# Tuning an antibody Fv against a thioesterase

The target is a thioesterase from Gammaproteobacteria: MVVHQGVAHPNMCDIMGHMTTRYYVAMFDDASYHFLFKAFGWAGDHAQTEGVGWADVKHVIDYADEVGAGDLLEISAQLEKIGGKSLTVSYSMFNISRNNLAATLQSTSVYFDLTARKAIPITDAMRDQASTYLAPASP

The starting Fv, numbered sequentially along each chain: VH: EVQLVESGGGLVQPGGSLRLSCSASGFTFSSYAMHWVRQVPGKGLVWISFTEASGGKTAYADSVRGRFIISRDNAKNTLYLEMNNLRGEDTAVYYCARSLILGLDWGQGTLVTVSS VL: DIQLTQSPDSLAVSLGERATINCKSSQSLHFSHPYLQLLNWYQQRPGQPPRLLIHWAYYRASGVPDRFSGSGFGTDFTLTITSLQAEDVAIYYCQQMKTTDHTFGQGTKLEIK

Co-folded model of the target and the binder:
Amino acid sequence: MVVHQGVAHPNMCDIMGHMTTRYYVAMFDDASYHFLFKAFGWAGDHAQTEGVGWADVKHVIDYADEVGAGDLLEISAQLEKIGGKSLTVSYSMFNISRNNLAATLQSTSVYFDLTARKAIPITDAMRDQASTYLAPASP
Amino acid sequence: EVQLVESGGGLVQPGGSLRLSCSASGFTFSSYAMHWVRQVPGKGLVWISFTEASGGKTAYADSVRGRFIISRDNAKNTLYLEMNNLRGEDTAVYYCARSLILGLDWGQGTLVTVSS
Amino acid sequence: DIQLTQSPDSLAVSLGERATINCKSSQSLHFSHPYLQLLNWYQQRPGQPPRLLIHWAYYRASGVPDRFSGSGFGTDFTLTITSLQAEDVAIYYCQQMKTTDHTFGQGTKLEIK
């Protein structure tokens, strides 16, 4: 599913005109919010209204190509795994202006009770809601 | 509404030339890489060529390299395919397509027939 | 330069039965980690442009029924259609997106037996 559409503005780029790594991360972070909303109905204001959220525990980013000023980017999200309390999602950043894969992120996060300040189980209802996005158990 | 409309197809003799056009609307054409893909009637899809949004980088399938030239006019929102030294095996429906992460976004196609 | 070879070239399957289509790539389509296989599957019904079925080997596109699934990794990929229905009569293609030339398999024609 597409979870982010972005533009590499000149102010995101270094003197050589290449988007700096902080903006790859910023766009992946934005994409993660859209994924969580689409998969679970969770939005950032739920931290205050429902006392639950998601805590990032690991990001692995692989950079495939440079992004230039003015390039259009799309990010797709794929749900790899739902654990007991954890979620593993991959994100692919595609440069639609240059027709190449720009970068990927593999993200591991945990479902979190903000009041109790601890990881909590992902519910059966949440698993059912997200099941259509999950990869088959075996490649 | 995104639209890609191919034109310029028709009947041409072997060794002849033809120029296809693809008119784009409903999106910022100058920001998208674009492709040509062809399909022989009753057979499979074959990728032909792409050009970057700027027109700076292009690539071609081996079967058309040196005979076909992809180009774009971003001021006119138009993609082109100049086809030279046409052969019988070039008979196909030619699609233009824009590049997206979920694959290609296709036009309706235009038929090119290479026959004596 | 990545070649995709599908098998079979055509098959006939009875309604309600299972169809299996294979795609073999001349190079690994993997990028970074195991779930990133840069291969798509398309369906082309008679007289229509191609439609995306499966993104990145495994992930059904929006509106695609659960009877379609993808599997495989590296160079060997499979599209499976369970409980075949009449509207599934089409030509099926794999496509790689690892290189900018986004090459296709030759297609597999699926018919009702």

All structures and binding outcomes here are computed, and none has been checked by experiment.

## Heavy-chain loops and the light-chain rim

The first mutant combines heavy L100R, heavy I101K and light Y58F. Heavy L100 grazes target E74 and F94, heavy I101 nestles against target E74–S76, S92 and F94, and light Y58 touches target P136. Would this make a poorer binder?

Prediction: Yes, far poorer, so the starting design remains the template, our best so far. No reliable pose emerges. Two long, positive side chains may fit badly on this partly hydrophobic surface.

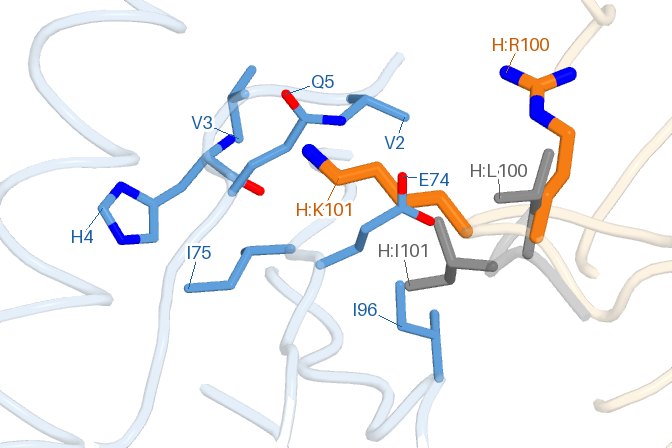
Heavy I101K and L100R overlaid on the earlier pose near target E74 and I96, with old side chains gray, new ones orange and target residues blue. These views use one predicted model apiece and draw its polar contacts as dashes; the discussion ignores those that don't recur across predictions.

Heavy S99 hydrogen-bonds to target N99, while light Y59 rests on target Q78 and A135. Would heavy S99N with light Y59F improve on the template?

Prediction: No, a large setback. The complex cannot be placed confidently. Asparagine may crowd the serine's site, though the lost tyrosine hydroxyl could also matter.

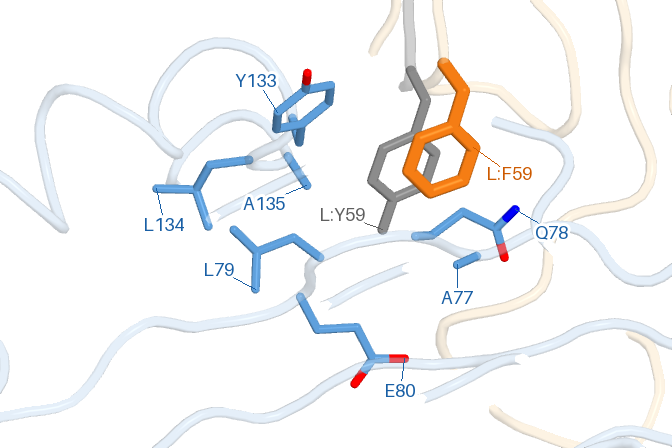
Light Y59F overlaid on the earlier pose beside target Q78, L79 and A135.

Heavy Y32 lies against target L72 and I96, heavy A53 pairs backbones with target S97, and heavy L100 makes only glancing contact. What's the verdict on heavy Y32I, A53T and L100F?

Prediction: Unfavorable, with much weaker binding. Without a trustworthy pose, one can only guess that branched side chains disturb the fit around target I96 and S97.

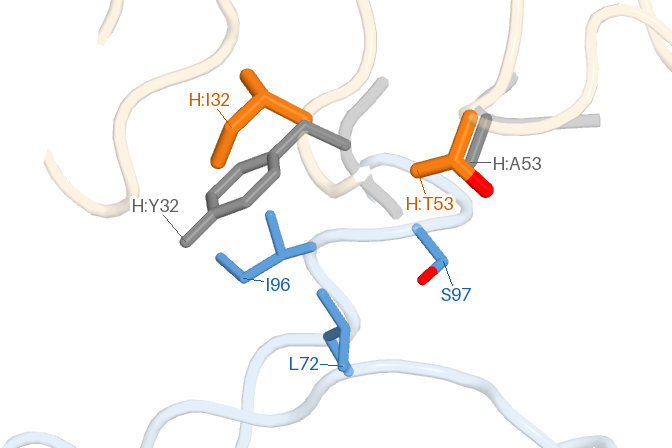
Heavy Y32I and A53T with target L72, I96 and S97.

Light Y35 touches target E80 and A135, near light Y59 on target Q78 and A135. Are light Y35W and Y59W expected to enhance or reduce affinity?

Prediction: Enhance it, and both enter the template. Light W35 additionally reaches target S138 and P139, while light W59 adds target L79 and E80, hydrogen-bonding to the L79 backbone. The larger rings probably cover more surface, outweighing a lost bond between light S32 and target T104.

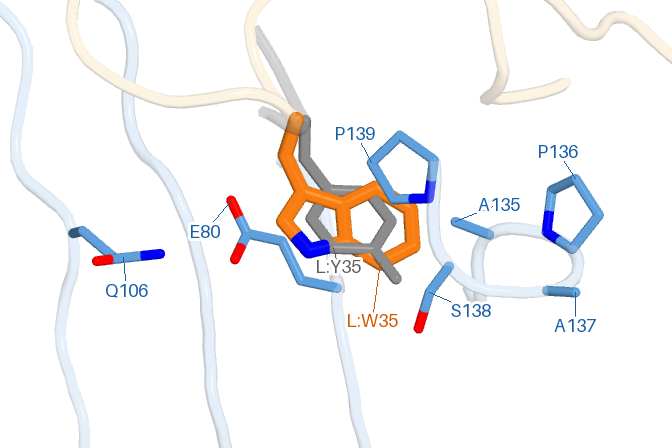
Light Y35W with target E80 and A135–P139.

Heavy S31 touches target L72 and bonds through its backbone to target S97. Light Y58 now sits on target P139. What do heavy S31M and light Y58T do to the strength of the complex?

Prediction: They weaken it greatly. The pose is too uncertain to explain why, although threonine gives up an aromatic face well suited to proline.

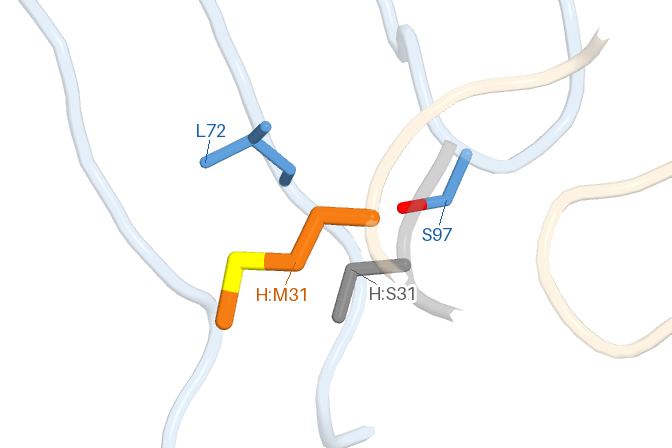
Heavy S31M with target L72 and S97.

Heavy S31 still meets target L72 and S97, and heavy S99 bonds to target N99. If heavy S31L and S99T were the only changes, would binding stay the same?

Prediction: No, it would increase, and both are kept. Heavy L31 retains the serine's contacts. Heavy T99 preserves the hydrogen bond and adds packing against target F94, I96 and N99. Threonine's extra methyl plausibly fills a small gap, though the pair shares the credit.

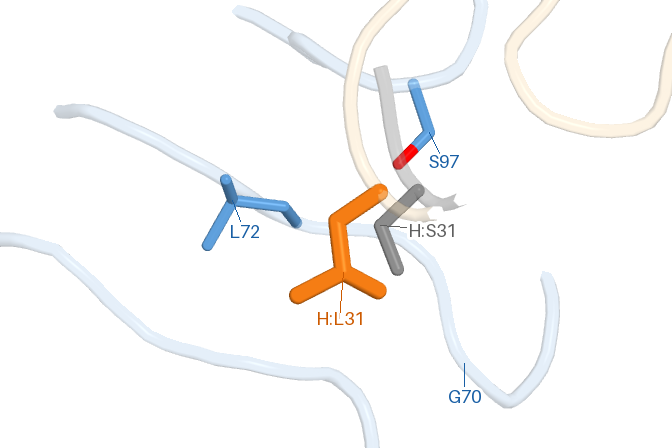
Heavy S31L with target G70, L72 and S97.

## CDR-L1 and the target loop around R98

Heavy S54 has no lasting contact, while light W35 spans target E80 and A135–P139. Suppose heavy S54D and light W35Y were present: would binding suffer?

Prediction: No, it is about as good as before, and the template stays. Heavy D54 and E52 both gain salt bridges to target R98. Light Y35 covers less of the target's tail but bonds to its A137 backbone. Gains and losses may cancel, or both may be small.

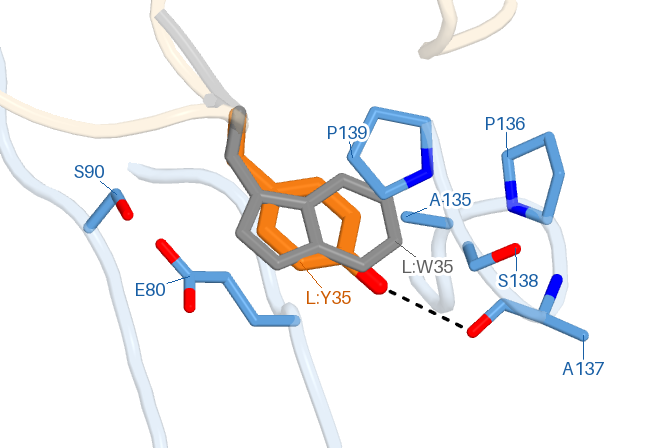
Light W35Y with target E80 and A135–P139.

Heavy Y32 contacts target L72 and I96, light F31 covers target D62, A64, L101 and T104, and light Y58 meets target P136 and P139. Would switching to heavy Y32L with light F31Y and Y58V be an improvement?

Prediction: No, a major setback. Light Y31 keeps its partners, but heavy L32 loses target L72, and light V58 trades both prolines for target A135. Removing two aromatic rings is the likelier cause.

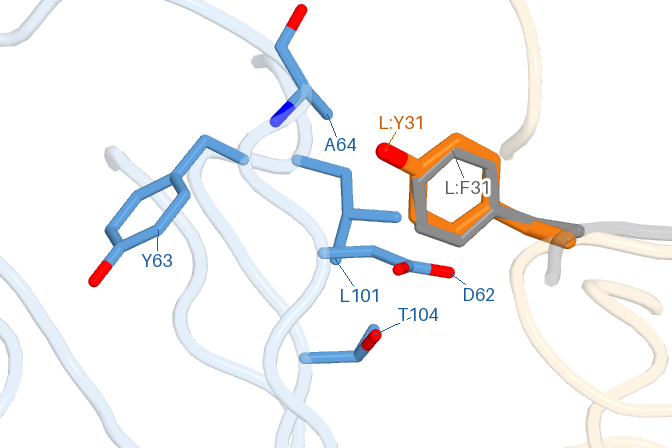
Light F31Y with target D62, A64, L101 and T104.

Light W35 lies along the target's tail, light L36 touches target T104, and the light T100 backbone bonds to target N99. What's the binding verdict on light W35Y, L36N and T100Q?

Prediction: Favorable, with stronger binding, so all three join the template. Light N36 hydrogen-bonds to target T104, and light Q100 adds a bond to the target R98 backbone. Light S32 and H33 gain bonds to target D62 and Q106, respectively. Since light Y35 covers less surface, the added polar pairing seems the better explanation.

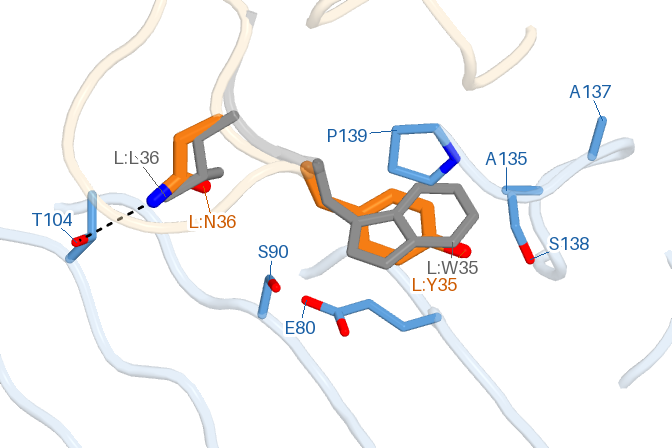
Light W35Y and L36N with target E80, T104 and P139.

## The CDR3 loops over target F94

Heavy I101 contacts target E74, S76, S92 and F94. Light H102 touches target F94 and hydrogen-bonds to target N99. Should heavy I101V with light H102W raise or lower affinity?

Prediction: Raise it, giving a new template. Heavy V101 lets go of target S92 but keeps its backbone bond to target E74. Light W102 loses the histidine's hydrogen bond and rests against target F94 and N99. One smaller and one larger side chain may together fit this surface better.

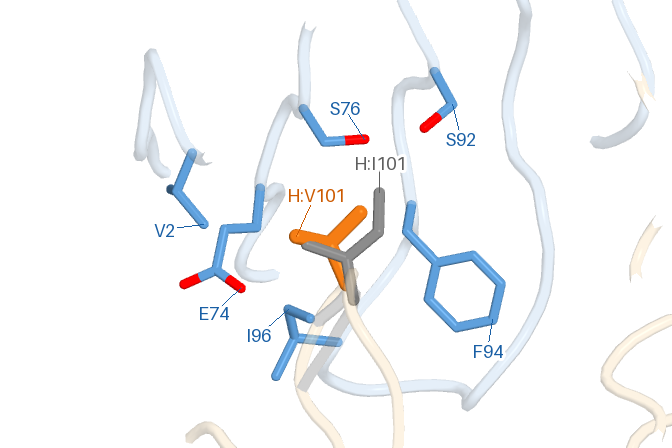
Heavy I101V with target E74, S76, S92 and F94.

Heavy T99 is tucked against target F94, I96 and N99, while light W59 covers target Q78–E80, L134 and A135. How do heavy T99R and light W59L affect the complex?

Prediction: They weaken it sharply, leaving no dependable pose. Arginine is probably too large for the threonine's niche, and leucine offers less surface than tryptophan.

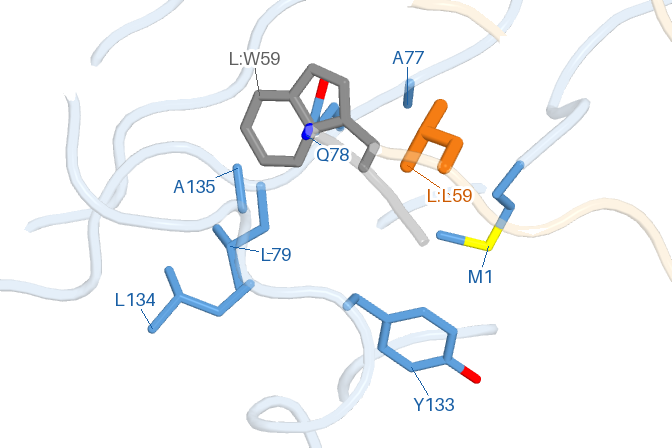
Light W59L with target Q78, L79, L134 and A135.

## The light chain on the target's strands

Light S32 hydrogen-bonds to target D62, and light Y58 leans on target P139. With only light S32T and Y58T changed, would binding hold steady?

Prediction: No, it would decrease. Both threonines keep those partners, so the direct contacts explain little. The cost may be indirect, as light H33 loses target E80 and light W59 loses target L134.

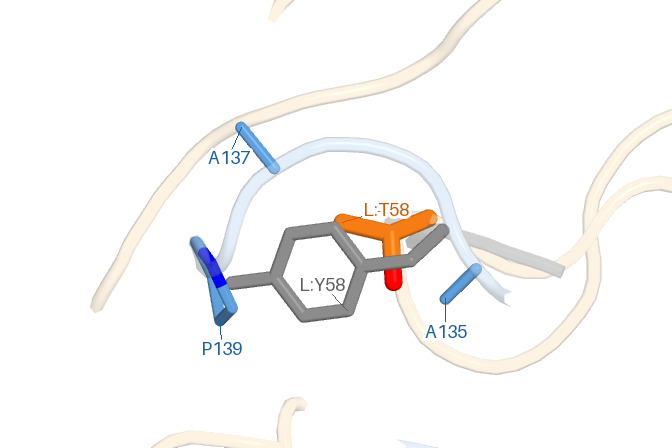
Light Y58T with target A135, A137 and P139.

Light W56 lies across target S92, L101 and T104, and light S32 holds target D62. Would light S32G with W56Q make a poorer binder?

Prediction: Yes, a poorer one. Light G32 scarcely reaches target D62, and light Q56 exchanges broad packing for a hydrogen bond to target S92. That bond, plus another from light N36 to target S90, apparently cannot repay the missing ring and hydroxyl.

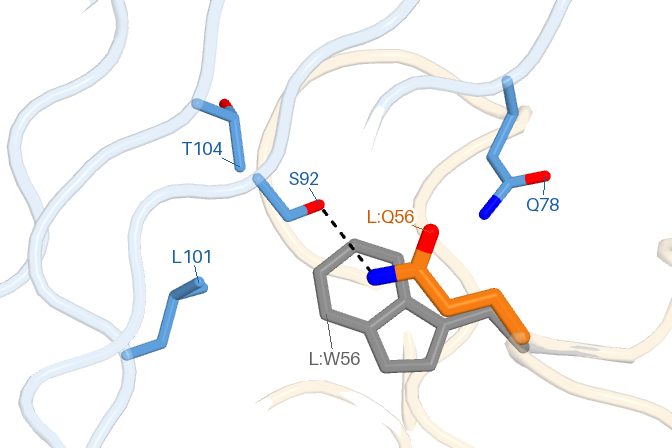
Light W56Q with target Q78, S92, L101 and T104.

Heavy L100 brushes target E74 and I96, light F31 covers target D62, A64, L101 and T104, and light P34 touches target P139. Would heavy L100H with light F31M and P34I beat the template?

Prediction: No, it falls far behind. Light M31 keeps only target L101, and light I34 moves to target S90, T104 and Q106. CDR-L1 appears to rearrange, gaining backbone bonds but breaking those from light S32 and H33 to target D62 and E80. The phenylalanine and rigid proline may hold this loop in place.

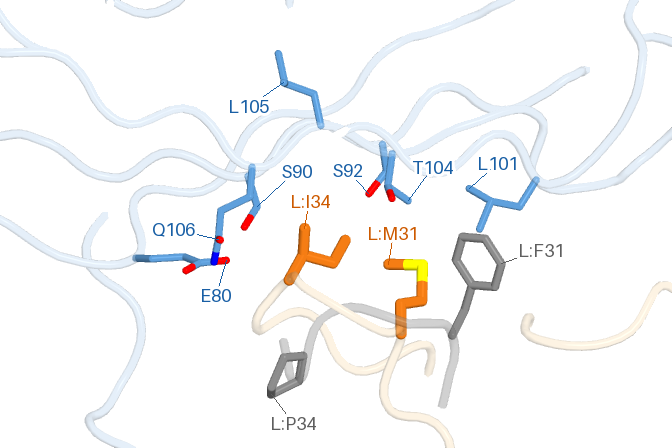
Light F31M and P34I with target S90, L101, T104 and Q106.

## CDR-H1 beside target I96

Heavy A33 pairs backbones with target I96 and touches target N99. Heavy L100 skims target E74 and I96, as light R60 does target T132 and P136. What's the verdict on heavy A33I and L100H with light R60S?

Prediction: Unfavorable, with far weaker binding. Heavy I33 contacts target S97–N99 but loses the backbone pairing, and bonds from heavy L31 to target S97 and heavy H35 to target N99 vanish too. Heavy H100 and light S60 make little or no contact. Isoleucine's bulk probably pries the loops apart.

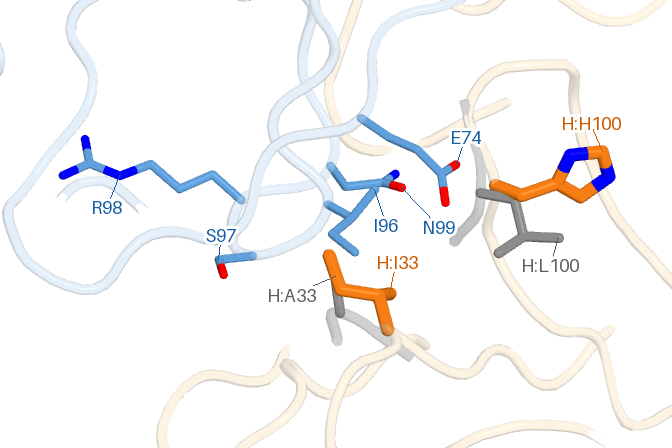
Heavy A33I and L100H with target E74 and I96–N99.

## What this target wants

The best design carries heavy S31L, S99T and I101V with light L36N, Y59W, T100Q and H102W, while light position 35 is back to tyrosine. Its interface is confidently modelled, and it is predicted to bind far better than the start.

Its sequence: VH: EVQLVESGGGLVQPGGSLRLSCSASGFTFSLYAMHWVRQVPGKGLVWISFTEASGGKTAYADSVRGRFIISRDNAKNTLYLEMNNLRGEDTAVYYCARTLVLGLDWGQGTLVTVSS VL: DIQLTQSPDSLAVSLGERATINCKSSQSLHFSHPYNQLLNWYQQRPGQPPRLLIHWAYWRASGVPDRFSGSGFGTDFTLTITSLQAEDVAIYYCQQMKTQDWTFGQGTKLEIK

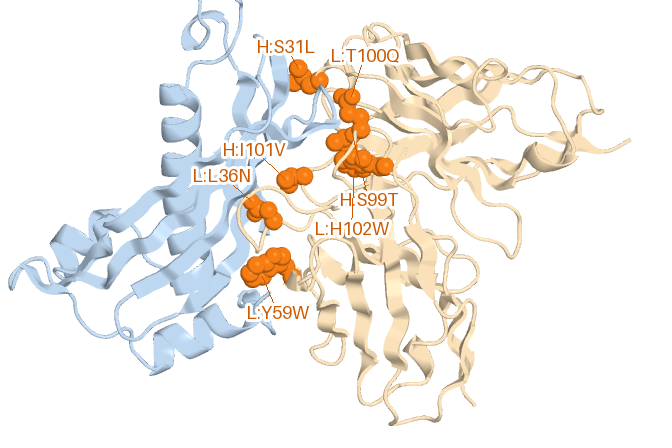
The final complex, with the target pale blue, the binder pale orange and side chains that differ from the start as orange spheres.

Around target F94 and I96–N99, the predictions favor a close fit: small alanines at heavy 33 and 53 where backbones pair, threonine at heavy 99, valine at heavy 101, and aromatic rings at heavy 32 and light 102. Heavy H35 and light Q100 supply hydrogen bonds.

Across the target's strands and tail, they favor aromatic cover from light F31, W56, Y58 and W59, with polar light S32, H33 and N36 bonding to target D62, E80 and T104, respectively.

They disfavor bulk at heavy 33 or 99, positive charge at heavy 100 and 101, and trading interface rings for smaller side chains. Every mutant replacing heavy L100 or light Y58 also fares worse, despite those residues' modest contacts. Because substitutions always arrive in groups, each single-position preference remains an inference.